Design review: a minibinder against a probable molybdenum cofactor guanylyltransferase

The target is a probable molybdenum cofactor guanylyltransferase from a Verrucomicrobiota bacterium.

Target sequence: MTFSAVLLAGGESRRMGQDKATTLFRNRQLWQHQLDTLRQISPQETFIAARTDPSWRPENIQFVADSEPSRGPLSGILATLLRATSAHLLVLAVDTPFVTAEYLRGLLGKVEPGCGVVPMIDNQAEPLAAIYPRNADVDLFAALNGHDFSLQAVVRRLIAVGKMRAIKVSPQDRSLFRNLNKPADLD

The site is largely helical, with neighbouring strands and loops. Target residues Leu78, Ala79, Leu82, Phe141 and Leu144 provide a hydrophobic surface, accompanied by polar and charged residues including Gln62, Glu68, Arg71, Arg83 and Asn145.

The binder is 63 residues long and starts as: MSRRERLRRIISIIDGMMDHVIDIIIFLMRHASDDPKGRELVIELKEILKELKRLKEEVEREL

The predicted pose of the binder on its target:
Amino acid sequence: MTFSAVLLAGGESRRMGQDKATTLFRNRQLWQHQLDTLRQISPQETFIAARTDPSWRPENIQFVADSEPSRGPLSGILATLLRATSAHLLVLAVDTPFVTAEYLRGLLGKVEPGCGVVPMIDNQAEPLAAIYPRNADVDLFAALNGHDFSLQAVVRRLIAVGKMRAIKVSPQDRSLFRNLNKPADLD
Amino acid sequence: MSRRERLRRIISIIDGMMDHVIDIIIFLMRHASDDPKGRELVIELKEILKELKRLKEEVEREL
């Protein structure tokens, strides 16, 4: 199937003024690791969504400006949906390096026209390792104008209207969604 | 400047144009979504975005 992919790089670092995407993970920078994961699943096009164009972005990877970073990752996803040319957009956060190409390939096998997929752990969505349909732009716009623009709320709405399906994460796969948000994760 | 460098420069400019169009769309959706003229402008801007995507693809085929 054809799909677009985006790596959400968040722009500037939230910790100590450092760009989180350049943090080392298994002898590589996070952005390199994550882009390699995306490359293995052969997207039609790949974007980096960030506040400003990162100096590390490879020439074959496109940039999308996240114009409203105060609204969290929602705005970056929306801007990329508007730029993308495929019917589905695979979203991957830079700080989830344990998500594998094999797992993402499994998610891609479950998409249908007009319907994406989102992993679900203990009734919580994993919206930054998920596949959104192009027509989710309408729902993301509505969320940007509302009080509750959390991705959990947006994903619940997308499921309720039939634009996404929840995919239960097996116990063996739960650790794939661990974030690198703590110093202990870097050890 | 080589032909390849000129084509890459044009693609970069088109990308910037698309980003600006998207900024306007998001602004209108945030601040004028209840105005029928604002919604009409969004439709027109989405058509412009589609045309810019087509133009970018055409330039890319020349590389």

Its first helix lays Ile22, Ile25, Ile26 and Met29 on the hydrophobic surface, meets target Arg83 with Asp15, Met18 and Asp19, and pairs Arg30 with target Glu68. Its second helix contributes Lys46, Leu49, Lys53 and Lys56. All structures here are computed, so every effect on binding is a prediction rather than a measurement. Each mutant is made from, and compared with, the best design so far, called the reference.

1. Arginine in place of Lys56, on the binder's second helix, is predicted to improve binding. The lysine hydrogen-bonds to target Gln62, whereas the arginine packs against it, and both lie near the positive charge of target Arg83. Arginine's broad, flat end may fit here well enough to outweigh the loss, elsewhere, of a hydrogen bond from binder Arg30 to the backbone of target Leu144. This mutant becomes the reference.

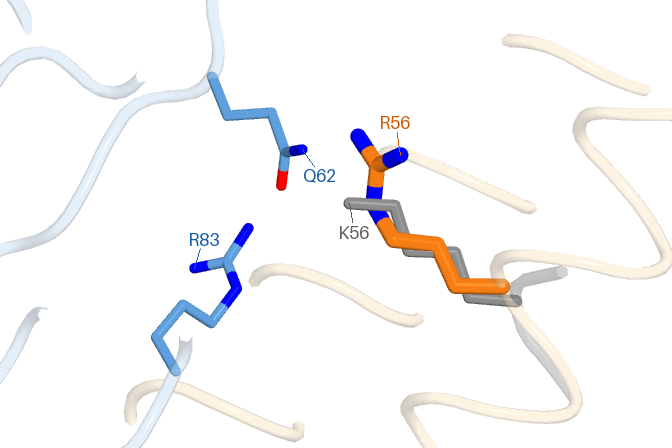
Arginine in place of binder Lys56 beside target Gln62 and Arg83, with the old side chain gray, the new one orange and target residues blue. Dashes in these pictures mark polar contacts in a single prediction; the text counts only contacts that most of the models share.

2. With alanine in place of Asp23 on the first helix, the binder is predicted to bind more tightly. The aspartate only grazes target Ser67 and the alanine has no lasting contact, so the contacts do not explain the gain. Alanine's strong preference for helices may contribute. The mutation is carried forward.

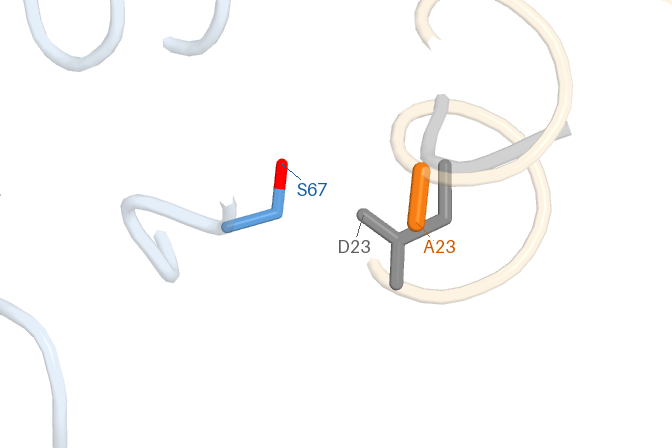
Alanine in place of binder Asp23, with target Ser67.

3. Tyrosine in place of Lys46, on the second helix, is predicted to impair binding. The lysine forms a salt bridge with target Asp137; the tyrosine instead rests on target Leu78 and Phe141, and the binder sits differently. The ring may draw the binder toward these hydrophobic residues at the expense of its overall fit. Lys46 stays.

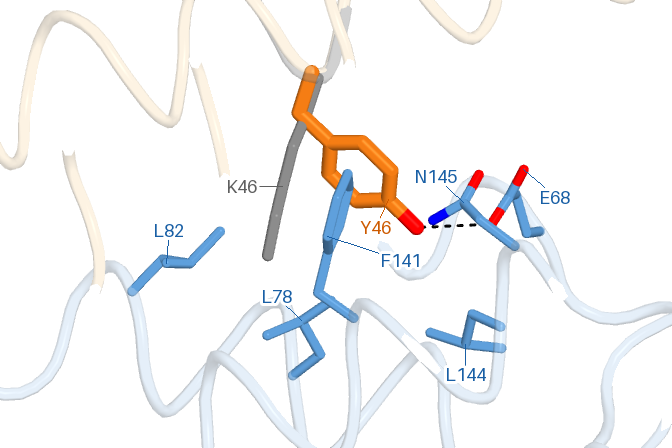
Tyrosine in place of binder Lys46, with the reference overlaid on the mutant's pose and target residues including Leu78 and Phe141.

4. Valine in place of Arg30, on the first helix, leaves predicted binding about the same. Valine keeps the packing against target Leu144 but gives up the salt bridge to target Glu68. Binder Ile26 trades target Leu82 for Glu68, while binder Lys46 and Lys53 lose their respective contacts with target Asp137 and Thr85. Removing a positive charge near target Arg71 may offset these losses. The reference is unchanged.

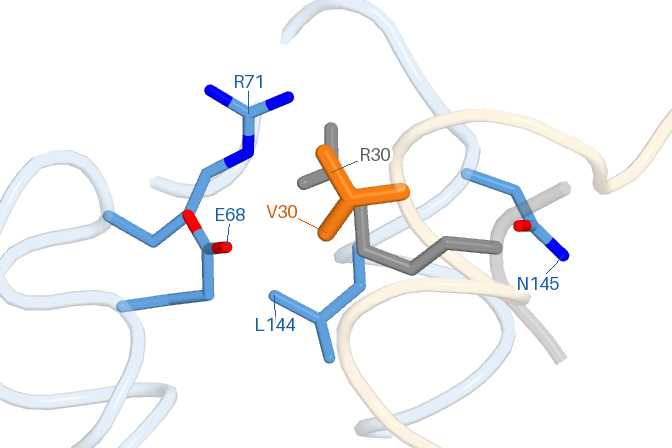
Valine in place of binder Arg30, with target Glu68, Arg71, Leu144 and Asn145.

5. The mutant with threonine in place of Arg56 is predicted to bind far more weakly. Arginine lies against target Gln62, while threonine makes no consistent contact. The short, branched side chain probably cannot span the gap, and it is also less suited to a helix. Arg56 is retained.

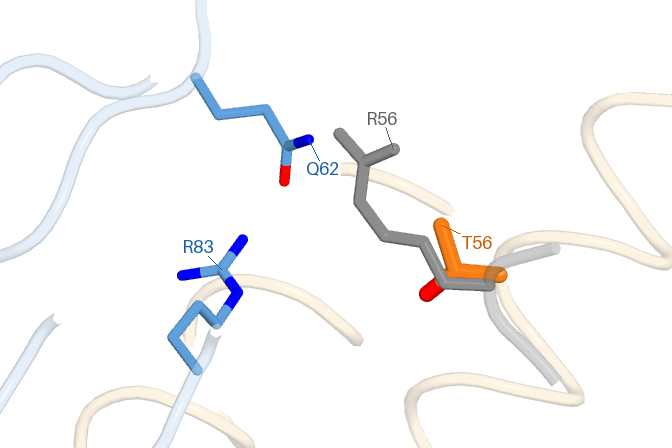
Threonine in place of binder Arg56, with target Gln62 and Arg83.

6. Alanine in place of Arg56 is predicted to impair binding greatly. The contact with target Gln62 disappears, as does the packing of binder Lys53 against target Thr85. Since alanine suits a helix well, lost reach is the likelier explanation for both short replacements. The reference keeps its arginine.

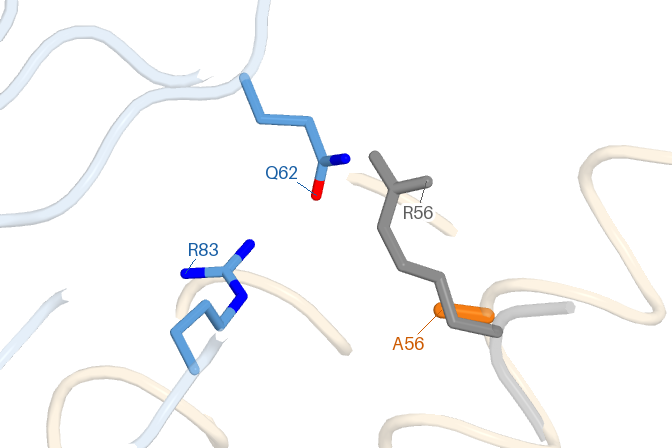
Alanine in place of binder Arg56, with target Gln62 and Arg83.

7. With valine in place of Lys46, the binder is predicted to bind much more weakly. The lysine pairs with target Asp137, but the mutant cannot be placed reliably on the target, so its contacts are unknown. Together with the tyrosine result, this suggests that the position prefers a flexible, polar side chain. The mutation is dropped.

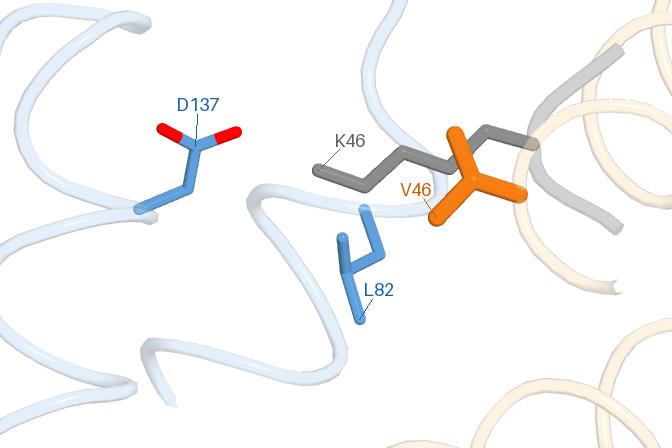
Valine in place of binder Lys46, with target Leu82 and Asp137.

8. Lysine in place of Met18, on the first helix, is predicted to impair binding severely. Methionine packs against target Arg83, and no dependable binding arrangement emerges for the mutant. A plausible cause is that lysine brings a positive charge to a spot where a neutral side chain lies against a positive one. Met18 remains in the reference.

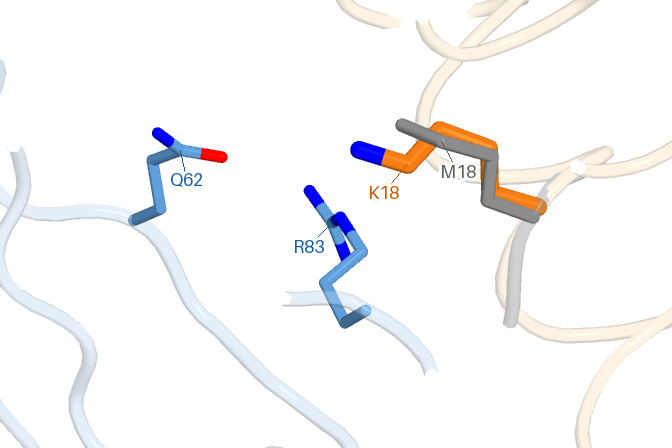
Lysine in place of binder Met18, overlaid on the reference pose, with target Gln62 and Arg83.

9. A mutant with tyrosine in place of both Asp19 and Arg30, on the first helix, is predicted to bind far more weakly. The original residues form salt bridges with target Arg83 and Glu68 respectively, and the mutant's position on the target is uncertain. Lost charge pairing or the bulk of the rings could be responsible, but neither mutation can be singled out. Neither is kept.

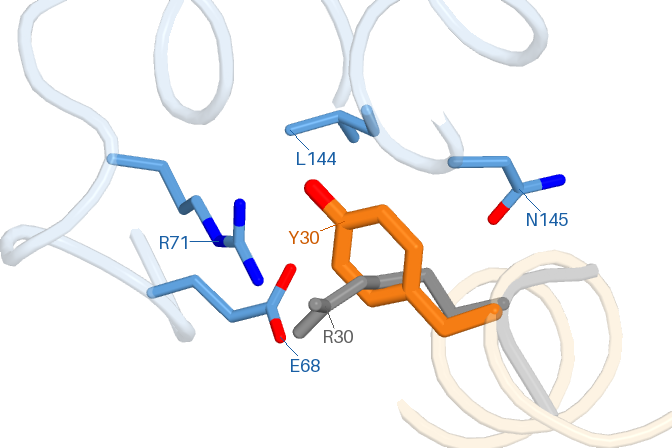
Tyrosine in place of binder Arg30, overlaid on the reference pose, with target Glu68, Arg71, Leu144 and Asn145.

10. Tyrosine in place of Met18 is predicted to impair binding sharply. No trustworthy placement shows what becomes of the packing against target Arg83. Tyrosine is uncharged, so this position may be sensitive to shape as well as charge, with little room for a rigid ring. The reference stands.

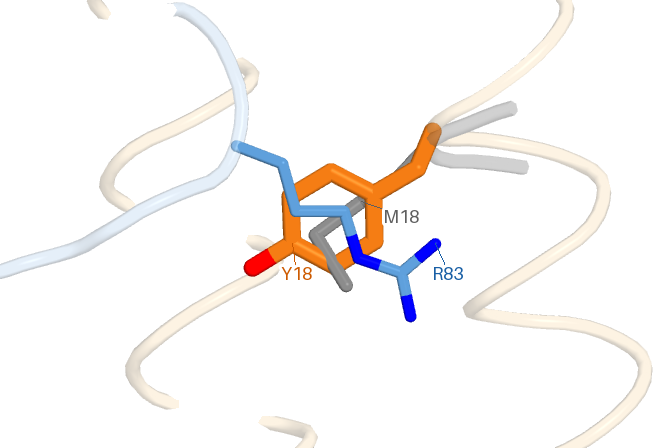
Tyrosine in place of binder Met18, with target Arg83.

11. Glutamate in place of Asp19 and leucine in place of Ile26, both on the first helix, make little difference to predicted binding. Position 19 loses its salt bridge to target Arg83 and merely brushes target Ala65. Leucine keeps isoleucine's contacts with target Ala79 and Leu82 and exchanges Phe141 for Leu78. Both conservative mutations may be tolerated, or their effects may cancel. They are not carried forward.

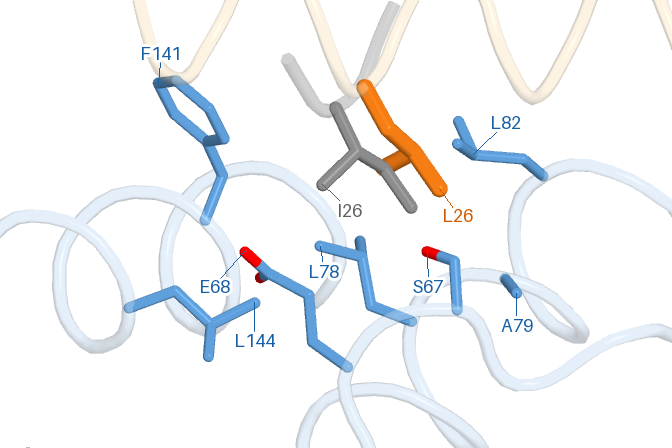
Leucine in place of binder Ile26, with target residues including Leu78, Ala79, Leu82 and Phe141.

12. With valine in place of Ile22 on the first helix and isoleucine in place of Arg56 on the second, the binder is predicted to bind much more weakly. Ile22 rests on target Ala79, Leu82 and Arg83, whereas valine meets target Val138 and Phe141 in an altered pose. Position 56 loses its hold on target Gln62. Shortening residue 56 could account for the result, so the effect of valine itself is unknown. Both mutations are discarded.

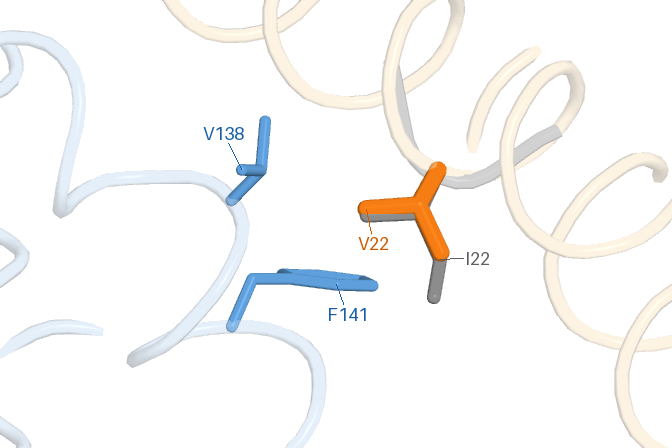
Valine in place of binder Ile22, with the reference overlaid on the mutant's pose and target Val138 and Phe141.

13. Leucine in place of Met18 and threonine in place of Ile24, both on the first helix, are together predicted to improve binding. Leucine packs against target Arg83 as methionine does, and position 24 has no persistent target contact in either form. Binder Lys46 loses its salt bridge to target Asp137, and binder Lys53 its contact with target Thr85. These contacts do not explain the gain, and neither mutation can be credited alone. The double mutant becomes the reference.

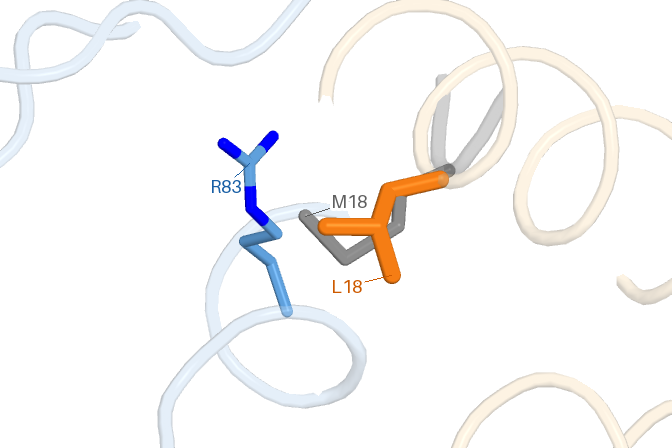
Leucine in place of binder Met18, with target Arg83.

14. In this new reference, tyrosine in place of Lys46 is predicted to impair binding greatly. The lysine now has no stable partner on the target, while tyrosine hydrogen-bonds to target Glu68 and packs against Leu78 and Phe141, again with the binder repositioned. With no salt bridge here to lose, the changed pose seems the better explanation for both tyrosine results. Lys46 stays.

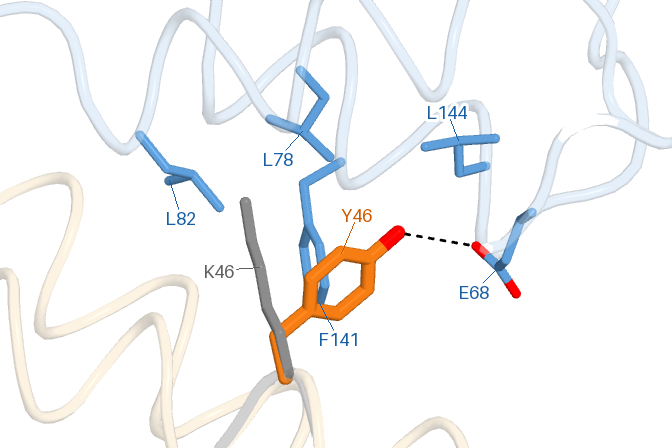
Tyrosine in place of binder Lys46, with the reference overlaid on the mutant's pose and target residues including Glu68, Leu78 and Phe141.

15. With glutamate in place of Arg30, the binder is predicted to bind about as tightly as before. In this reference, arginine forms a salt bridge with target Glu68 and hydrogen-bonds to target Asn145 and the Leu144 backbone, but lies near target Arg71. Glutamate reverses the charge relationships, pairing with Arg71 while lying near Glu68. Either charge meets one attraction and one repulsion, which may explain the even result. The reference is retained.

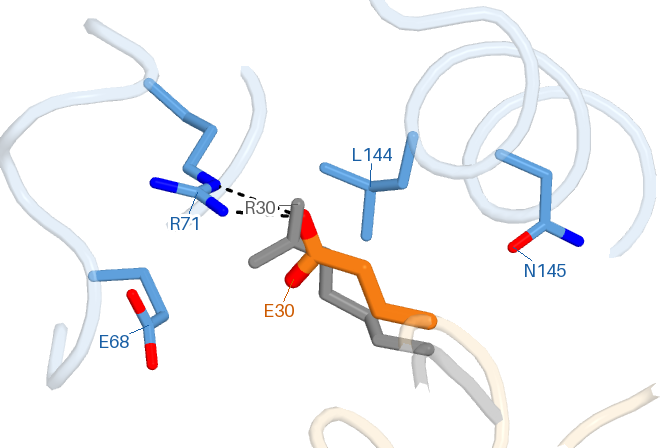
Glutamate in place of binder Arg30, with target Glu68, Arg71, Leu144 and Asn145.

The best design overall is mutant 13, which is predicted to bind far more tightly than the starting binder. It carries leucine in place of Met18, alanine in place of Asp23, threonine in place of Ile24 and arginine in place of Lys56.

Final sequence: MSRRERLRRIISIIDGMLDHVIATIIFLMRHASDDPKGRELVIELKEILKELKRLREEVEREL

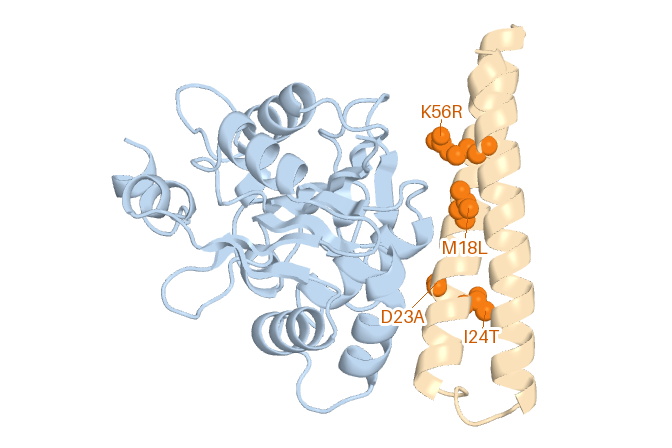
The whole final complex, with the target pale blue, the binder pale orange and the side chains that differ from the start as orange spheres.

Against this target, the predictions favor a hydrophobic face made of binder Ile22, Ile26, Met29 and Leu49, covering target Leu78, Ala79, Leu82 and Phe141. Binder Asp15 and Asp19 pair with target Arg83, and binder Lys53 hydrogen-bonds to the backbone of target Leu82 and Ala84. These roles rest mainly on modelled contacts, since none of these positions is mutated alone.

The clearest predicted preferences on the binder are for a nonpolar, non-aromatic residue at 18, against target Arg83, and a long side chain at 56, preferably arginine, to reach target Gln62. Alanine is favored over aspartate at 23, while position 30 accepts arginine, valine or glutamate about equally. The predictions argue against lysine or tyrosine at 18, short side chains at 56, and valine or tyrosine at 46, where tyrosine's new contacts come with a different pose and weaker predicted binding.